A row of strands presents two chemical problems to a binder: backbone groups that need hydrogen-bond partners, and side chains whose aromatic and aliphatic surfaces must be covered without stranding nearby charges. The site studied here, on an actinomycete N-acetyltransferase, posed both. Every structure and binding outcome described was predicted by computation, and none was measured.

The target sequence was: MLRALRGTPAERESPLHVWACGPGGELAGGLVGHTWTAWLHVAHLWVDARHRGAGLGSRLLAEAERVARDERGCTRVRLETWDFQAPGFYRRHGYEVVCVIEDYPPGITEYTLTKRLTHEPG

The starting 93-residue minibinder was: SYERLEEILEILADAMREADDEEKEELISIFINALDEIYELYEDADIEIDEDEIEFVVPESYEEIREFFEEGARRLLRALGRMEEEFRDGDAR

A model of the two together, with the target as the first chain:
Amino acid sequence: MLRALRGTPAERESPLHVWACGPGGELAGGLVGHTWTAWLHVAHLWVDARHRGAGLGSRLLAEAERVARDERGCTRVRLETWDFQAPGFYRRHGYEVVCVIEDYPPGITEYTLTKRLTHEPG
Amino acid sequence: SYERLEEILEILADAMREADDEEKEELISIFINALDEIYELYEDADIEIDEDEIEFVVPESYEEIREFFEEGARRLLRALGRMEEEFRDGDAR
């Protein structure tokens, strides 16, 4: 069923990556995801430890959401994270928890979060 | 060692050239996780970036993604003290 939905006309997955680069091309962080239908799925968000706590993760997420919304027409975002990965970060960016799986693995809770994208005036 | 790291990065770059779209995303995720671990292991590497100078790159195709990773791997090796060896040979320069 899911493969048939992905195979419908004009509804192929397209990669969406955002890379934070220094002037020499050095990587400070990145977001890996794809868009399918009206959804962005964020698969990986990484920030170099030396840049954590400075808002780079927020900037990467915002740029991915902007591209998905403004250039690809996406209306929603989803991702999965664990309690050791900072689900609070996503909540501060307007994501809502829609599924909680406790002890997956034991002692760790997995969260599924989603966000509705809205057009920004500027 | 730096030689082992260079071999691993070259293997990943080569795999990217032959991978299909799903394999490319998986390889990219593996590469990102490896970069994060590598940077932590080599804290004394001169890899500092002024946050005011950070620019965002949004590749538009898998070919652009592959080129970005190959260039990133070379810059990481340069930062880890491999610049002169890379400039002289790909281990034979």
């Amino acid at each position: 069923m899911l493969r048939a939905l992905r195979g419908t006309p004009a509804e192929r997955e397209s990669p969406l990556h955002v890379w934070a680069c220094g002037p020499g091309g050095e990587l400070a962080g990145g977001l890996v995801g794809h868009t399918w239908t009206a959804w962005l799925h964020v698969a990986h968000l990484w920030v170099d430890a030396r840049h954590r706590g400075a808002g780079l993760g927020s900037r990467l997420l915002a740029e991915a959401e902007r591209v998905a919304r403004d250039e690809r027409g996406c209306t929603r975002v989803r991702l999965e994270t664990w309690d050791f990965q900072a689900p609070g970060f996503y909540r501060r960016h307007g994501y809502e928890v829609v599924c909680v799986i406790e002890d997956y693995p034991p002692g760790i809770t997995e969260y599924t979060l989603t966000k509705r994208l809205t057009h920004e005036p500027g | 060692s730096y030689e082992r790291l260079e071999e691993i990065l070259e293997i990943l770059a080569d795999a990217m050239r032959e991978a299909d779209d799903e394999e490319k995303e998986e390889l990219i995720s593996i590469f990102i996780n490896a970069l994060d671990e590598i940077y932590e292991l080599y804290e004394d590497a001169d890899i500092e970036i002024d946050e005011d100078e950070i620019e965002f790159v949004v590749p538009e195709s898998y070919e652009e993604i592959r080129e970005f990773f190959e260039e990133g791997a070379r810059r990481l090796l340069r930062a880890l003290g491999r610049m002169e060896e890379e400039f002289r040979d790909g281990d034979a320069r």

The binder's strand paired with target W19 and C21, its second and third helices flanked target W19, and a long loop led into the strand. Each round modified the best design so far, the parent sequence. Residues belong to the binder unless marked as the target's.

Round 1 combined I47F, E55L and V58I. Loop residue I47 lay against target R50, while in the strand E55 made backbone hydrogen bonds with target C21 and V58 touched target V18. What the trio did to predicted binding was weaken it. No reliable pose emerged, so the responsible substitution could not be identified.

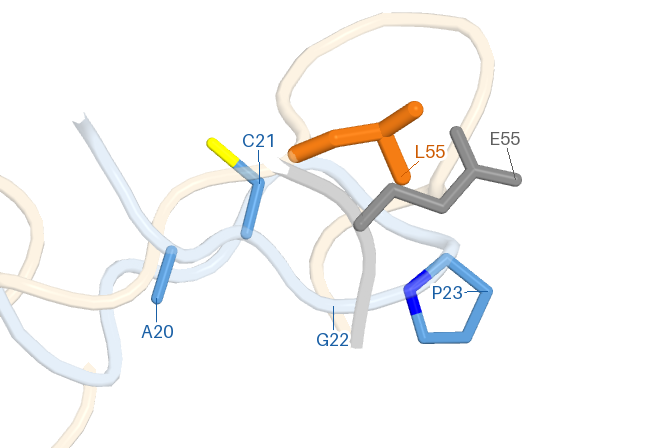
E55L is overlaid on the parent pose near target C21 and G22, with the old side chain gray, the new one orange and target residues blue. These views use one predicted model apiece and draw its polar contacts as dashes; the discussion ignores those that don't recur across predictions.

Round 2 tested D36P in the second helix, where the aspartate hydrogen-bonded to target W46 and paired with target R52. The substitution appeared inconsequential for predicted binding and was not kept. Proline only grazed target W46, suggesting that the aspartate's polar contacts contributed little overall.

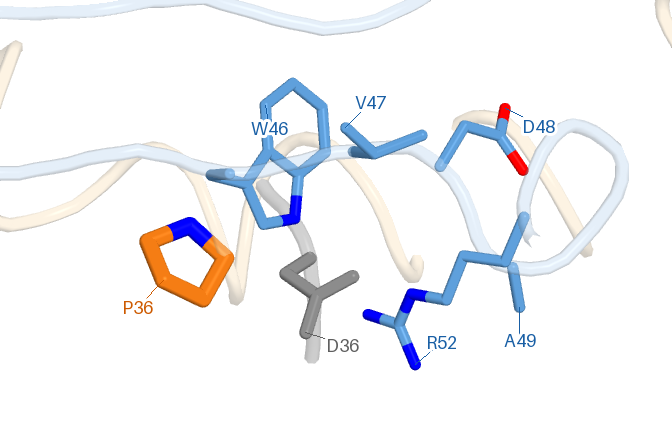
D36P is shown near target W46, D48 and R52.

Round 3 introduced E55K at the strand position paired with target C21. Predicted affinity improved, and the variant became the parent sequence. Lysine kept the backbone pairing, while I49 reached target H51 and D36 lost its salt bridge. These contacts did not clearly explain the gain, although a positive charge may have suited a binder so rich in acidic residues.

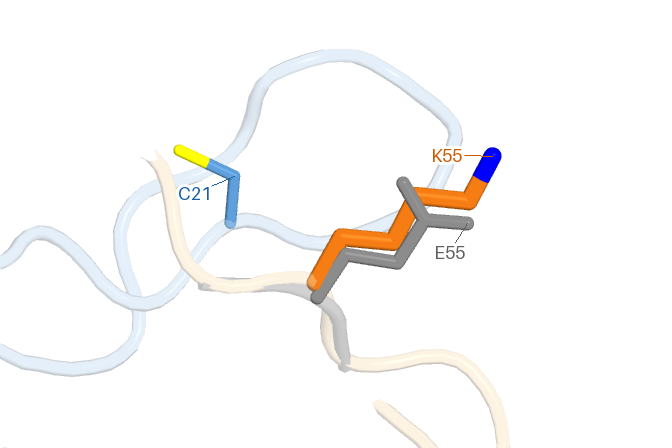
E55K is shown beside target C21.

Round 4 made E25W, E48D and R75Y. In the second helix E25 sat near the like charge of target E13, loop residue E48 had no steady partner, and R75 of the third helix brushed target G24 and G25. There was reason to expect weaker binding. Tryptophan met target E13 and H34, and tyrosine met target E26, but I28 left target H17 and I49 left target H51. The added rings perhaps disturbed existing packing.

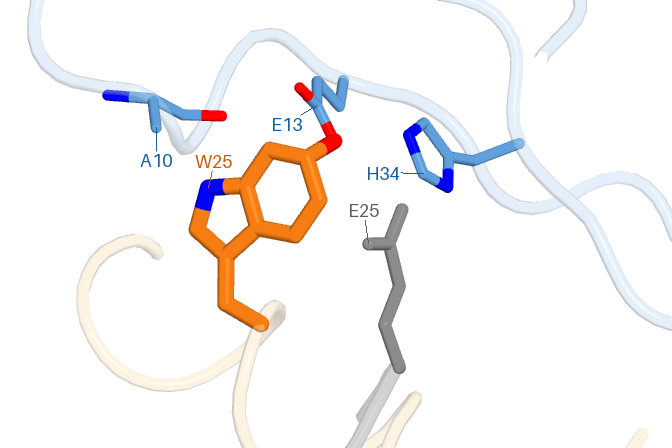
E25W is shown near target E13 and H34, with the old binder overlaid on the new pose.

Round 5 joined D46Y, I47F and F56E. In the loop, D46 had no regular contact and I47 touched target E26; strand residue F56 covered target V18, A20, L56, R59, L60 and E63. Predicted engagement faded sharply, leaving no credible pose. A carboxylate on that largely nonpolar patch was a plausible cause, though not an isolated one.

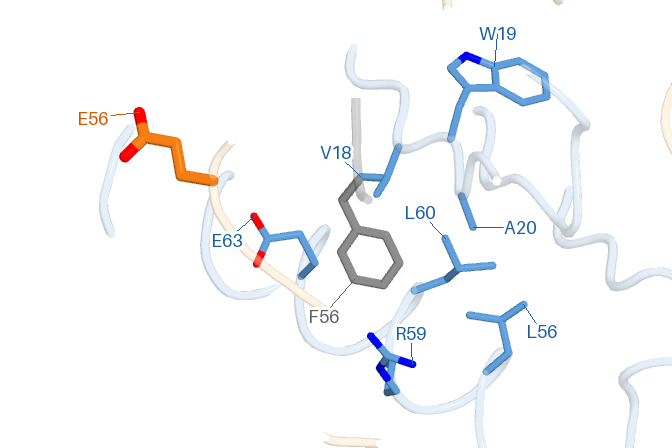
F56E is overlaid on the parent pose among target V18, A20, L56, L60 and E63.

Round 6 altered the loop with I49Y, E51F and E53V. I49 rested on target G22, E26, A28 and H51, E51 skimmed target A54 and R59, and E53 touched target P23. Modelled binding was severely impaired, with no dependable pose. The loop may have been unable to accommodate two rings while losing two charges.

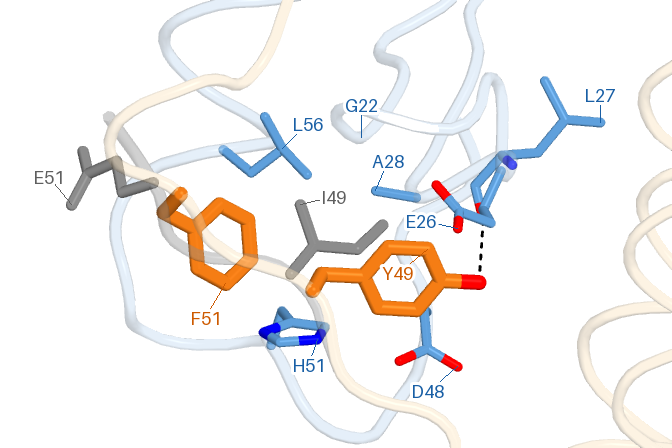
I49Y and E51F are shown near target E26, A28 and H51.

Round 7 brought L35R, I47Y and V58P. L35 of the second helix leaned on target W46, I47 on target E26, and V58 on target V18. What these did to predicted binding was weaken it greatly, and the pose became uncertain. Arginine in a nonpolar contact and proline's constraint on the strand were both possible liabilities.

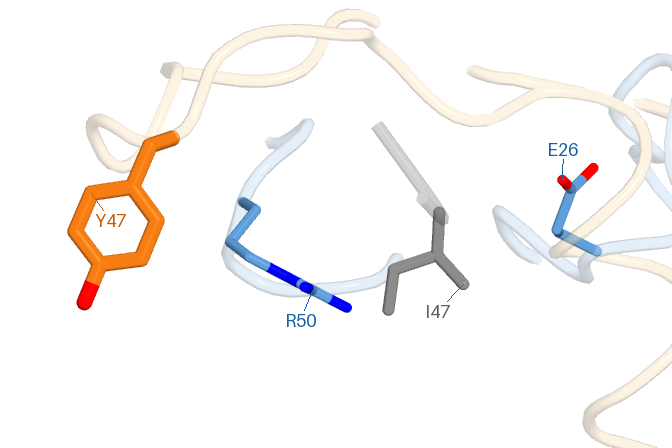
I47Y is overlaid on the parent pose near target E26 and R50.

Round 8 tried R75K, where arginine lightly touched target G24 and G25. The exchange appeared neutral for computed binding and was set aside. Lysine made the same glancing contact, as might be expected of a similar charge at the periphery.

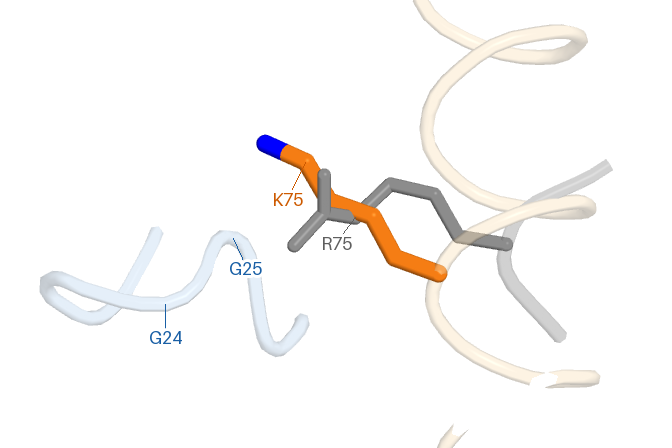
R75K is shown beside target G24 and G25.

Round 9 combined F31R, K55F and F68I. F31 of the second helix grazed target L27, K55 paired with target C21, and F68 of the third helix covered target W19, C21 and L27. Predicted affinity was greatly reduced, and no trustworthy pose remained. Losing two rings near target L27 could have mattered, as could losing the favorable lysine.

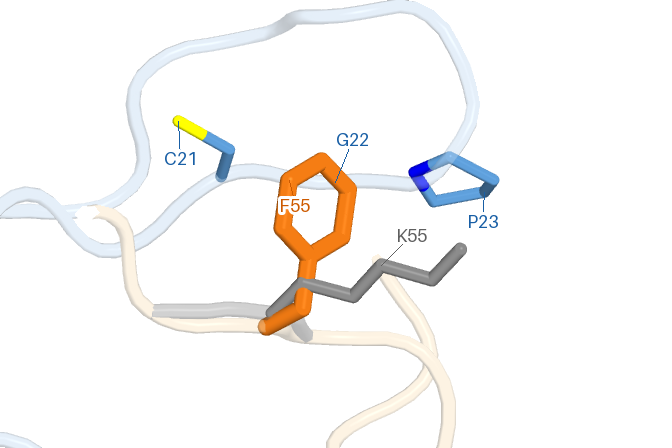
K55F is shown near target C21, G22 and P23.

Round 10 tested I49L alone, at the loop position touching target G22, E26, A28 and H51. There was reason to expect weaker binding, and the variant could not be placed with confidence. Because the two residues are isomers, side-chain shape in this particular loop probably mattered more than size.

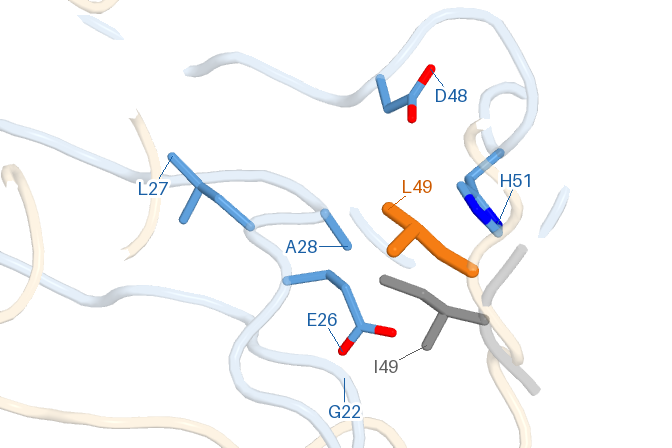
I49L is shown near target G22, E26, A28 and H51.

Round 11 paired I32F with G72K. I32 of the second helix touched target H44 and W46, whereas G72 of the third had no steady partner. Predicted engagement intensified, and both entered the parent sequence. Phenylalanine also reached target W19, G30 and V32, and lysine lay on target W19 and hydrogen-bonded to the backbone of target G25. Both larger side chains apparently filled unused space, though their contributions were not separated.

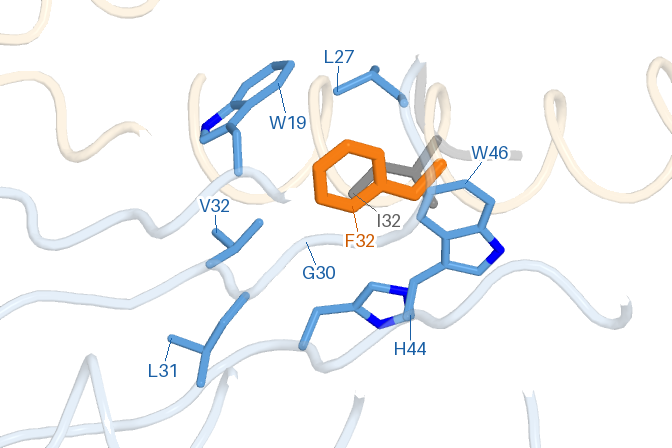
I32F is shown among target W19, G30, V32, H44 and W46.

Round 12 revisited I49L together with I54P and F56L. I49 held its loop contacts, I54 touched target A20 and L56 just before the strand, and F56 covered the patch around target V18. Modelled binding was improved, and all three were carried forward. L49 lay on target E26 and R50, and L56 covered a smaller area. P54 added target A28 and H51, plus a backbone hydrogen bond to target R59. Proline may have preorganized the loop in a shape that accepted the previously unfavorable leucine.

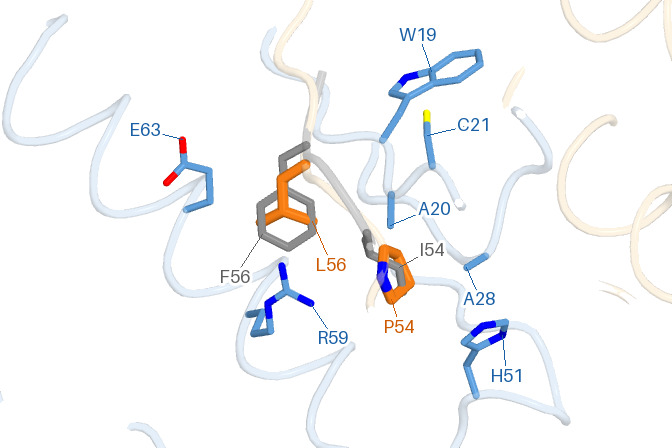
F56L and I54P are shown near target A20, A28, H51, R59 and E63.

Round 13 made P59T at the strand's end, where proline rested on target H17 and W19. What it did to predicted binding was weaken it. Threonine, which has the backbone NH that proline lacks, paired with target H17 and hydrogen-bonded to target W19. However, I28 lost target H17, and E60 gained a salt bridge to target R72 while approaching the like charge of target E71. These shifts may have outweighed the new bonds.

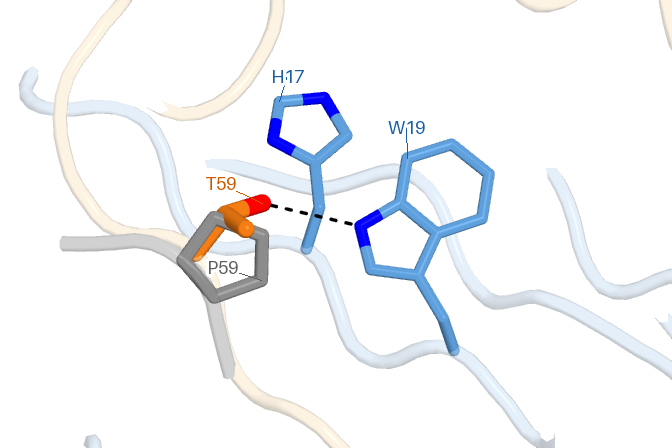
P59T is shown beside target H17 and W19.

Round 14 coupled E25A with Y62E. E25 now lay along target V32, G33 and H34, hydrogen-bonding to the last, and Y62 of the third helix touched target P15. The pair appeared highly detrimental to predicted binding. Alanine scarcely reached target V32 and E62 found no steady partner, so lost coverage at both positions was the likely cost.

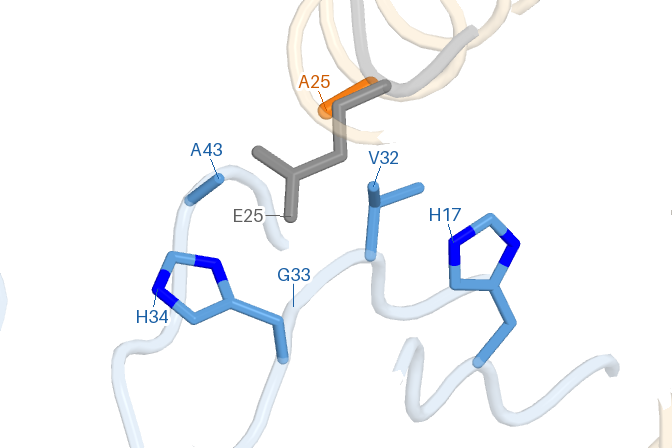
E25A is shown near target V32, G33 and H34.

Round 15 combined E25L, at the hydrogen bond to target H34, with F32Q, where the ring spanned target W19, G30, V32 and W46. Predicted affinity was much reduced, and no convincing pose formed. Leucine could not supply that bond, and glutamine was probably a poor match for the surface between two tryptophans.

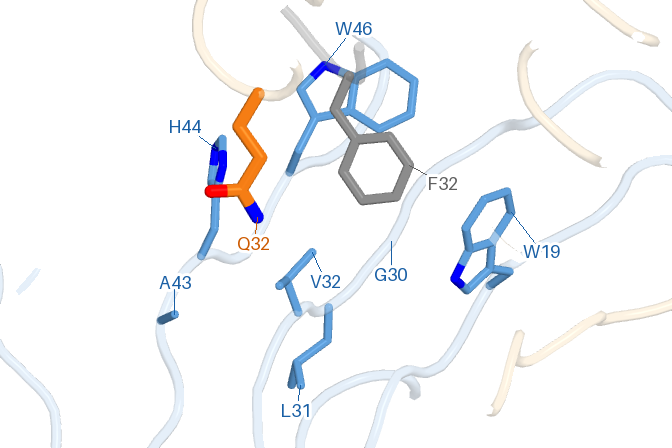
F32Q is overlaid on the parent pose among target W19, V32, H44 and W46.

Round 16 introduced A13L and S29V. A13 of the first helix had no steady target contact, and S29 of the second touched target H44. There was reason to expect stronger binding, and both were retained. Valine touched target V32 as well as H44, while L13 stayed off the interface. Added nonpolar contact may have helped, but an indirect effect of leucine on the fold remained possible.

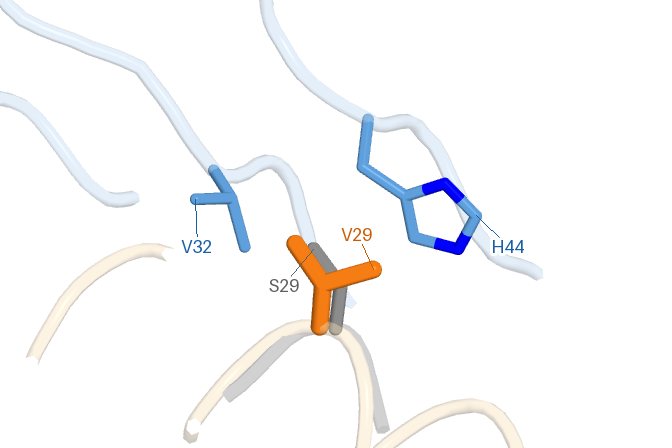
S29V is shown beside target V32 and H44.

Round 17 combined P59T with E60R and R82E. P59 rested on target H17 and W19; neither the adjacent E60 nor R82 of the third helix had a steady partner. Predicted engagement intensified, and all three were adopted. Threonine again bonded to target H17 and W19. R60, although near target R66, formed a salt bridge with target E71 and a backbone hydrogen bond to target R72, while E82 remained unengaged. Turning the repulsion seen in round 13 into attraction plausibly made threonine worthwhile, though other residues had also changed.

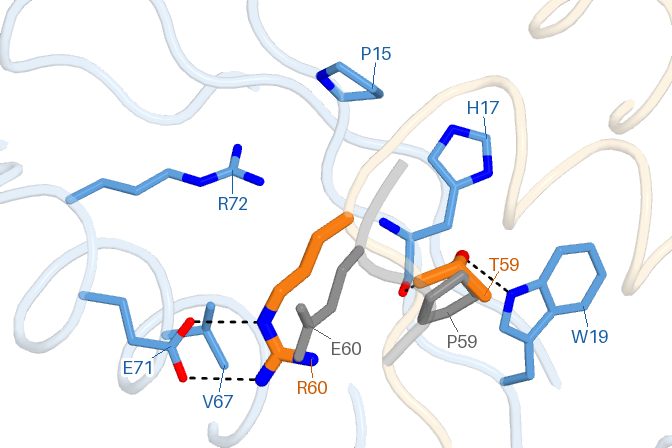
P59T and E60R are shown near target H17, W19, E71 and R72.

That variant was the best overall, with a confidently modelled interface and far better predicted binding than the start.

Its sequence was: SYERLEEILEILLDAMREADDEEKEELIVIFFNALDEIYELYEDADIELDEDEPKLVVTRSYEEIREFFEEKARRLLRALGEMEEEFRDGDAR

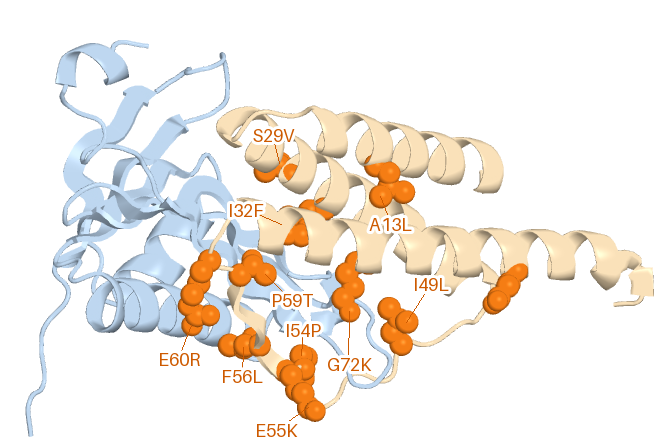
The final complex is shown with the target pale blue, the binder pale orange and side chains that differ from the start as orange spheres.

The predictions favored a strand paired with target H17, W19 and C21 through positions 59, 57 and 55, with lysine at 55 and nonpolar side chains at 56 and 58 over target V18. Around target W19, L27 and W46 they favored hydrophobic cover from I28, F32, L35 and F68, bordered by V29 and K72, with E25 bonding to target H34 and Y62 on target P15. Two preferences depended on context: leucine at 49 was favored alongside P54 and L56, and threonine at 59 in a design with arginine at 60 facing target E71. Positions 36 and 75 tolerated the single substitutions tried alone. Although the evidence came from grouped substitutions, the predictions argued against polar or charged residues at 32, 35 and 56, added aromatic bulk in the long loop, and giving up the contacts at 25 and 62.